Nanobody substitutions against a bacterial DUF5615 domain-containing protein

A glutamate on a helix, ringed by nanobody side chains, was the centrepiece of this site on the target, a bacterial DUF5615 domain-containing protein. Nothing was measured in a lab: the structures were predicted, and each effect was judged from the model's assessment of the interface.

Target sequence: MRFLADENIPAQIVKAISSSGHDVLWIQEIDPAIDDRRVLSHATDGQRTLITFDKDFGELVFLHGEKAPFGIILFRFPPETSLTSQARIVVNVLERRTDWTGHFFSVSDTGQIRPRPLPKGRI

Starting nanobody: QWQLVESGGGLVQAGGSLRLSCTASGFTVSSYNMGWYRQTAGNEREWVAFITTNGSAVYADSVKGRFTISRDNAKNTVYLQMNSLKPEDTAVYYCAAFDREEMEKSWGQGTPVTVSS

In silico complex, binder last:
Amino acid sequence: MRFLADENIPAQIVKAISSSGHDVLWIQEIDPAIDDRRVLSHATDGQRTLITFDKDFGELVFLHGEKAPFGIILFRFPPETSLTSQARIVVNVLERRTDWTGHFFSVSDTGQIRPRPLPKGRI
Amino acid sequence: QWQLVESGGGLVQAGGSLRLSCTASGFTVSSYNMGWYRQTAGNEREWVAFITTNGSAVYADSVKGRFTISRDNAKNTVYLQMNSLKPEDTAVYYCAAFDREEMEKSWGQGTPVTVSS
């Protein structure tokens, strides 16, 4: 699968995604200073599903008209969750589902996936 | 030890073309994500183009349709073909490789490009 990892995704998680056989591009490798609207542009142009810890992407796509046709995955981990546990949960979630298009997904620390369809003008 | 050497910069008239080369030693370019960046005096380095290990190319909006990143694995070299050059493209151009094990970029020395109006 083709993913774009937001700047703030920990390196251990990016490495785990890549090691499981996914094509992951990481914003930290490109330009860590680019803003969230440009992150969405990279995801759209590269045909990539966005992986993020930043819930503000929800506002961009639901309230501010931004597009994410290949989908967004928001992981919500409590602060005490270890990086090893986070990486394991992320990899397991990405193995369980192969179609992320047209939706905003919230994923809990138990790996439960809650989809929300994007508005059609934003697909 | 990782080394990156850029070449191909120079003076060119607006509307012209240049091809930059970045030759690596100490590592294989196809095993790492590779990028081109540029910097003008007093500013931070700006990302220009990126090529993944899978060969996918990514471009900054300011250069889309004018610049092309490519890779020649046999020569251990990454290229930036720059067409339809504008005075705003004047900068020192840097090649970089991202080492995920060390979590840092390795940079070349840069090659200056001047685009005259």

Numbering runs sequentially along each chain rather than by an antibody scheme. The glutamate, target Glu29, met binder Asn33 from CDR1, Phe50 from CDR2, and Phe98 and Arg100 from CDR3. Beside it, target Leu25, Trp26 and Ile30 offered hydrophobic surface. Every substitution below was made in the binder, on the running best, which at first was the starting nanobody.

1. Thr52 to Tyr and Ser56 to Asn changed CDR2, where Thr52 had grazed target Leu25 and Arg48 and Ser56 had hydrogen-bonded to Arg2. Computed binding went down sharply. The model could not place the nanobody reliably; crowding by the tyrosine was plausible, but the substitutions were not separated.

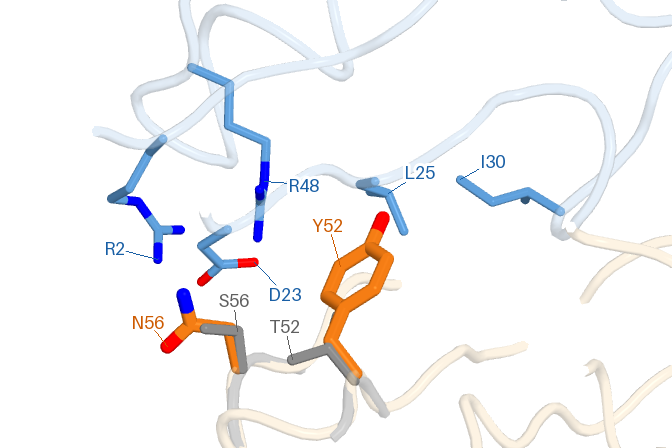
Thr52 to Tyr and Ser56 to Asn laid onto the earlier pose, with old side chains gray, new ones orange, and target residues including Arg2, Leu25 and Arg48 blue. These views use one predicted model apiece and draw its polar contacts as dashes; the discussion ignores those that don't recur across predictions.

2. Phe50 to Ser came with Ser56 to Ile. The ring had rested against target Leu25, Glu29 and Ile30, while Ser56 bonded to Arg2. This design greatly underperformed in silico. No dependable pose emerged, perhaps because hydrophobic cover and a hydrogen-bonding hydroxyl were removed together.

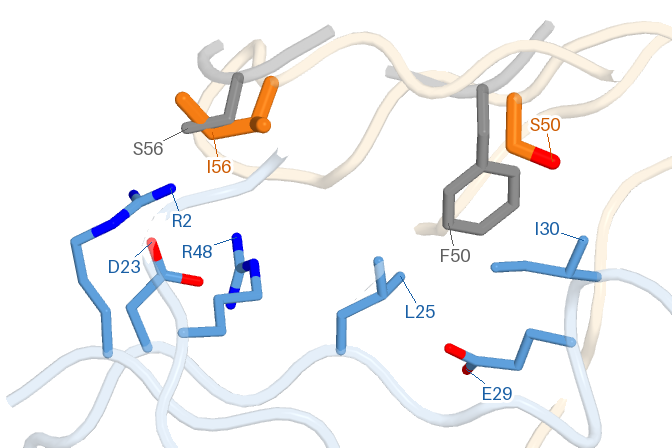
Phe50 to Ser and Ser56 to Ile near target Arg2, Leu25, Glu29 and Ile30.

3. Ser31 to Thr in CDR1 and Glu102 to Ile in CDR3 replaced residues with no lasting target contact. The modelled interface improved greatly, and this became the running best. Neither new residue held a contact either, although framework Trp47 gained packing against target Asp31 and Ile34, and Ser56 lost its bond to Arg2. An indirect effect on loop shape or charge was possible, but neither substitution could be credited alone.

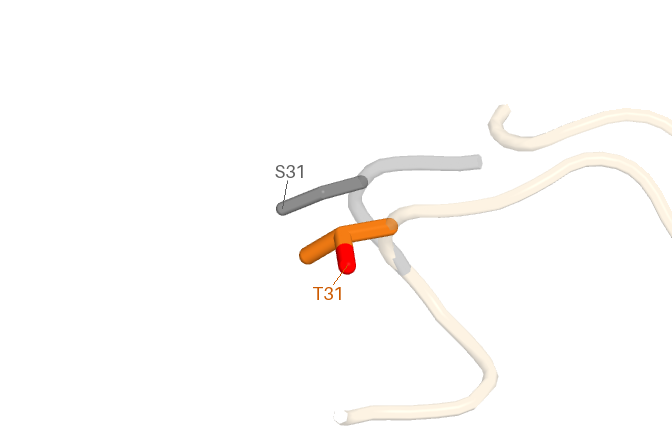
Ser31 to Thr, with no target residue near enough to draw.

4. Asn33 to Asp was paired with Arg100 to Leu. Asn33 had hydrogen-bonded to target Glu29; Arg100 had formed a salt bridge with it and hydrogen bonds to Ser18 and the Val24 backbone. By the model, the result was far less likely to bind. It had no reliable pose, plausibly because Glu29 lost a positive partner and was offered a negative one.

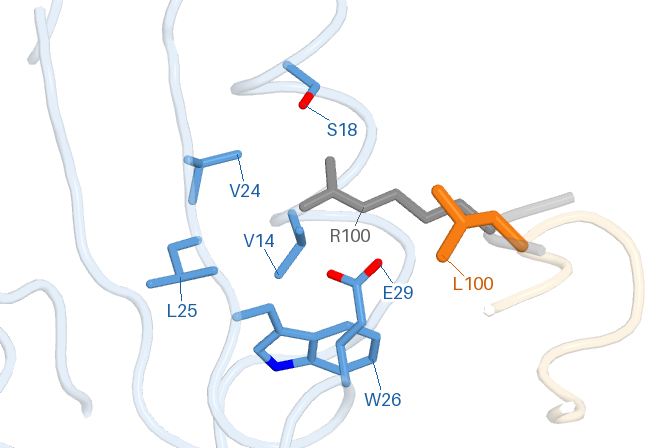
Arg100 to Leu laid onto the earlier pose, near target Ser18, Val24 and Glu29.

5. Ser56 to Thr altered a residue that now only brushed target Arg2 and Arg48. Computed binding was essentially unchanged, and serine stayed. Threonine still brushed Arg48, while binder Asp61 lost a salt bridge to target Arg38. This light contact apparently tolerated a similar small hydroxyl side chain.

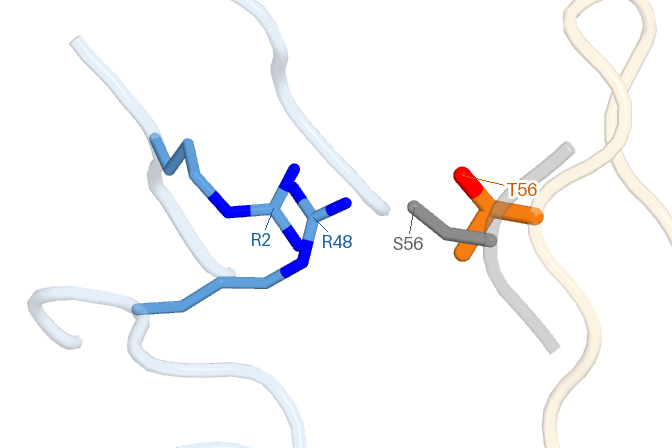
Ser56 to Thr beside target Arg2 and Arg48.

6. Phe50 to Met and Arg100 to Leu replaced the ring over target Leu25, Glu29 and Ile30 and the arginine linking Ser18, Val24 and Glu29. The pair was computed to be highly unfavorable. The pose was uncertain; leucine cannot reproduce arginine's polar bonds, and flexible methionine may have stood in poorly for a flat ring.

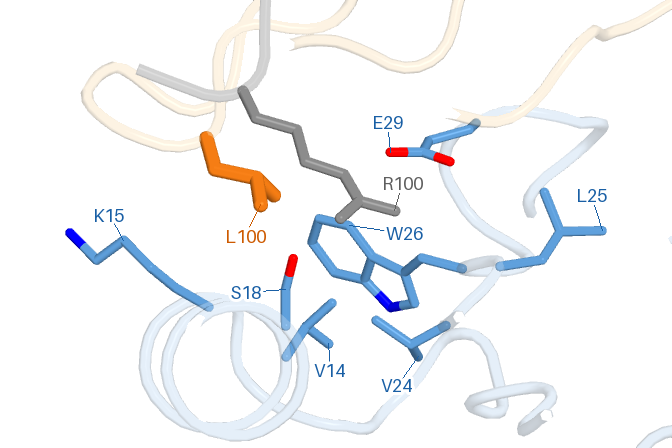
Arg100 to Leu among target Ser18, Val24, Trp26 and Glu29.

7. Phe98 to Pro and Arg100 to Lys changed CDR3 residues that both lay against target Glu29. The modelled interface deteriorated severely, leaving no trustworthy pose. Keeping the positive charge was not enough in this pairing: proline may have distorted the loop, or lysine may have missed arginine's spread of hydrogen bonds.

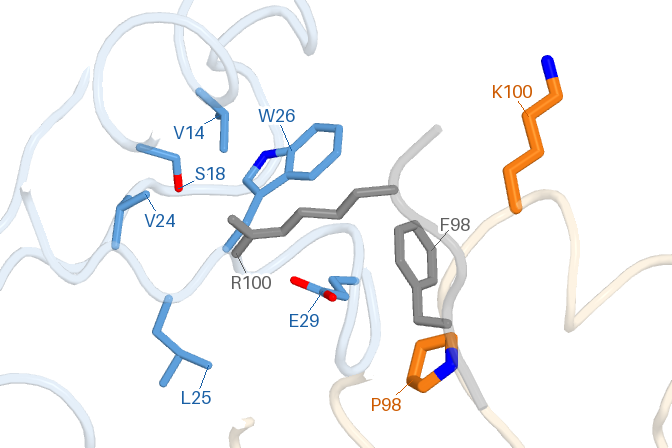
Phe98 to Pro and Arg100 to Lys laid onto the earlier pose, near target Ser18, Trp26 and Glu29.

8. Lys105 to Asn shortened a CDR3 residue that had hydrogen-bonded to the backbone of target Glu29. Computed binding fell steeply. Asparagine made only glancing contact with Glu29, suggesting that lysine's reach, and perhaps its charge, mattered.

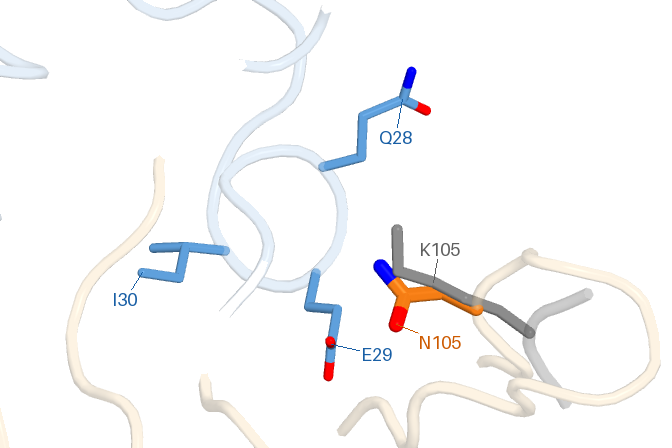
Lys105 to Asn beside target Gln28, Glu29 and Ile30.

9. Val58 to Asn changed a CDR2 residue seated against target His42. The design underperformed in silico. Asparagine only skimmed His42 and Asp45, and binder Trp47 lost its contact with Ile34. Despite new CDR3 contacts with target Val14 and Lys15, the lost nonpolar packing seemed to count for more.

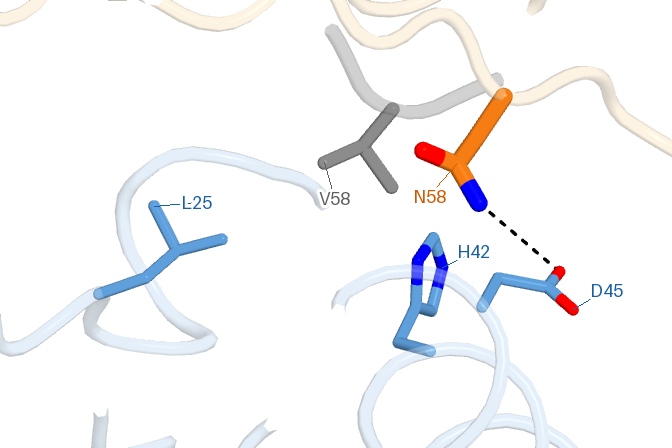
Val58 to Asn near target Leu25, His42 and Asp45.

10. Thr52 to Phe and Ser56 to Thr replaced residues lightly touching target Leu25 and the Arg2/Arg48 pair, respectively. The model rated binding much less likely. Phe52 packed against Leu25, but binder Phe50 lost that contact and Lys64 lost its salt bridge to target Asp45. Since Thr56 alone had been neutral, the bulky ring was the likelier cause.

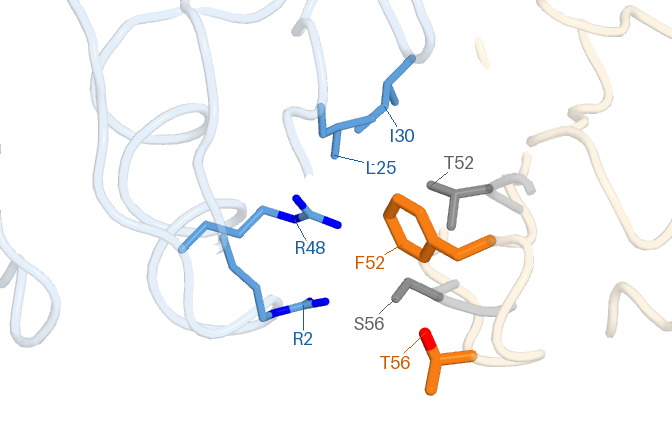
Thr52 to Phe and Ser56 to Thr near target Arg2, Leu25, Ile30 and Arg48.

11. Phe98 to Ser exchanged the CDR3 ring lying against target Glu29 for a small polar group. Computed binding went up, making this the running best. Serine kept the contact and added a hydrogen bond to Glu29, and binder Asp61 gained packing against target Arg38. A hydroxyl probably suited the carboxylate better than a nonpolar ring had.

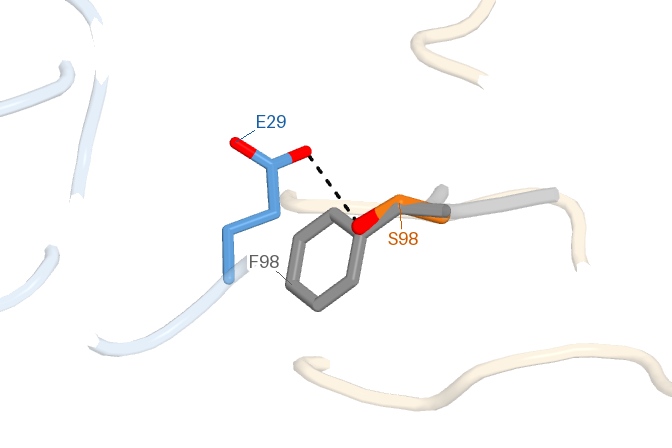
Phe98 to Ser beside target Glu29.

12. Tyr59 to Arg changed a CDR2 residue at the fringe of target His42. The substitution was computed to be about neutral and was not kept. Arginine touched His42 just as faintly, so this side chain probably contributed little.

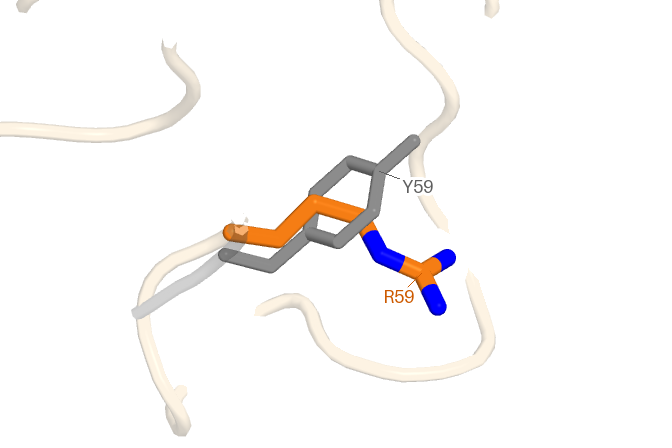
Tyr59 to Arg, with no target residue within drawing distance.

13. Asn33 to His and Asn54 to Lys replaced a hydrogen-bond partner of target Glu29 and a CDR2 residue resting on Asp23. The design underperformed badly in silico and could not be placed with confidence. Lysine might have complemented Asp23, while histidine might have crowded Glu29, but no contacts were available to settle the cause.

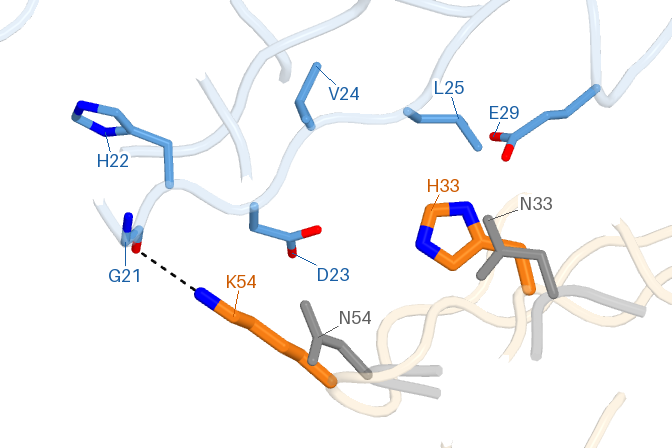
Asn33 to His and Asn54 to Lys near target Asp23, Leu25 and Glu29.

14. Phe50 to Pro accompanied Ser56 to Val. Phe50 had covered target Leu25, Glu29 and Ile30, and Ser56 by now hydrogen-bonded to Arg2 and Arg48. Computed binding dropped heavily, with no settled pose. Proline may have disturbed the strand as well as removing the ring, and valine had no hydroxyl for the arginines.

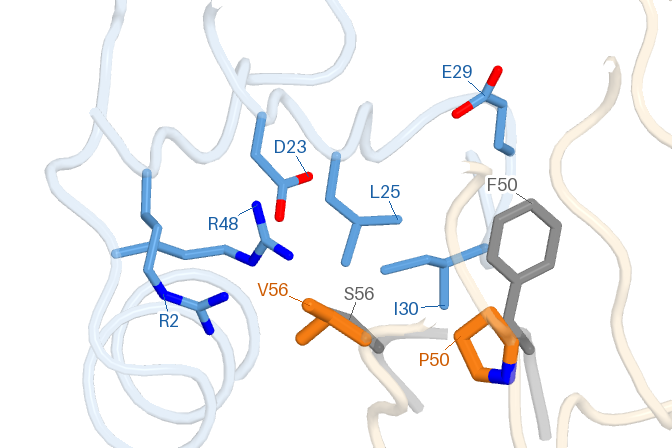
Phe50 to Pro and Ser56 to Val near target Arg2, Leu25, Ile30 and Arg48.

15. Thr52 to Glu put a charge where threonine had grazed target Leu25. The modelled interface deteriorated markedly. Glutamate formed a salt bridge with target Arg48 but also sat near Asp23, and binder Arg100 lost its bond to Ser18. Repulsion and extra length probably outweighed the new ion pair.

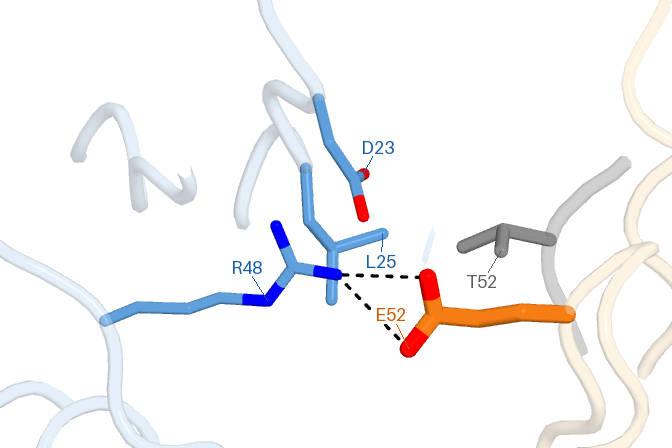
Thr52 to Glu among target Asp23, Leu25 and Arg48.

16. Thr52 to Phe, this time alone, changed the same light contact with target Leu25. It was computed to be strongly unfavorable. The ring lay against Leu25 and Ile30, while binder Phe50 and Val58 both lost Leu25, and Val58 shifted from target His42 to Ile30. A larger residue here seemed to unsettle existing contacts, consistent with the other designs at position 52.

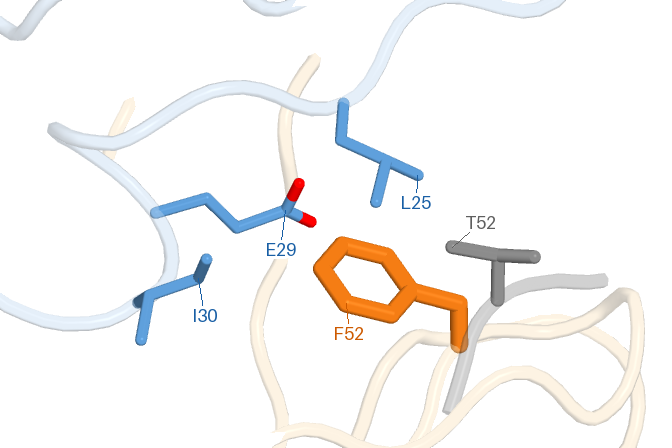
Thr52 to Phe near target Leu25, Glu29 and Ile30.

17. Met103 to Phe changed a CDR3 residue nestled against target Ala11, Trp26 and Gln28. By the model, binding was about as likely as before, and methionine stayed. Phenylalanine kept Ala11 and Trp26 and traded Gln28 for Glu29, though binder Arg100 lost its bond to Ser18. Either hydrophobic side chain apparently served.

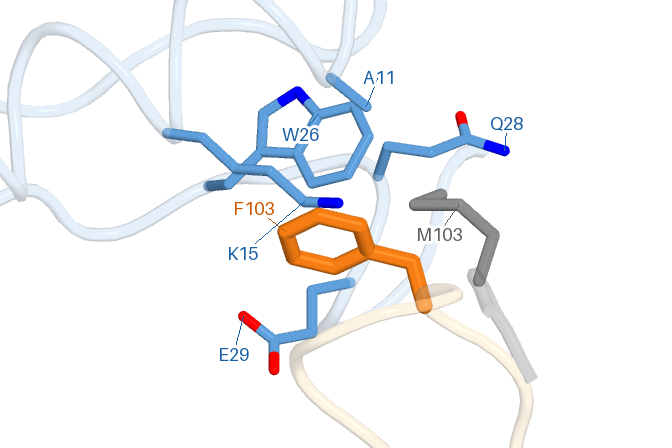
Met103 to Phe near target Ala11, Trp26, Gln28 and Glu29.

The best overall was design 11, which carried Ser31 to Thr, Phe98 to Ser and Glu102 to Ile. It far outperformed the starting nanobody in silico, and its interface was predicted with confidence.

Final nanobody: QWQLVESGGGLVQAGGSLRLSCTASGFTVSTYNMGWYRQTAGNEREWVAFITTNGSAVYADSVKGRFTISRDNAKNTVYLQMNSLKPEDTAVYYCAASDREIMEKSWGQGTPVTVSS

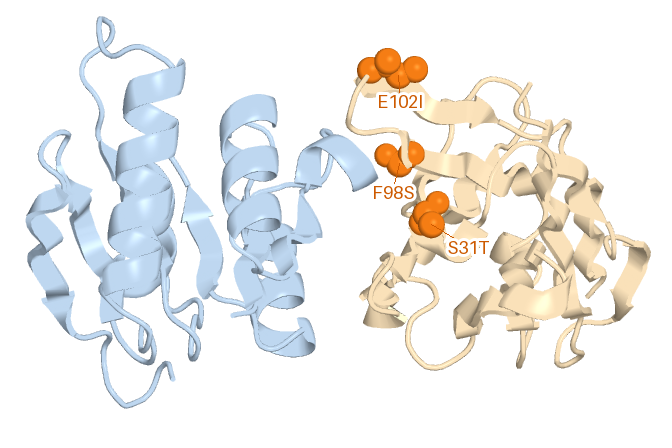
The final complex, with the target pale blue, the binder pale orange, and side chains that differ from the start as orange spheres.

The predictions favored a binder that surrounded target Glu29 with hydrogen-bond donors and positive charge: Asn33, Ser98 and Arg100, with the long Lys105 reaching its backbone. They also favored nonpolar cover over target Leu25, Ile30 and His42, supplied by aromatic Trp47 and Phe50 and compact Val58. Single substitutions supported Ser98, Lys105 and Val58, whereas Asn33, Phe50 and Arg100 were changed only in pairs and Trp47 was never varied.

Around that core, the model preferred a small threonine at binder position 52, and accepted serine or threonine at 56 and methionine or phenylalanine at 103. Thr31 and Ile102 were favored as a pair, for reasons the contacts left unclear. The changes to avoid, by these predictions, were a bulky or acidic residue at 52, a short amide at 58 or 105, and combinations that removed Asn33, Phe50 or Arg100.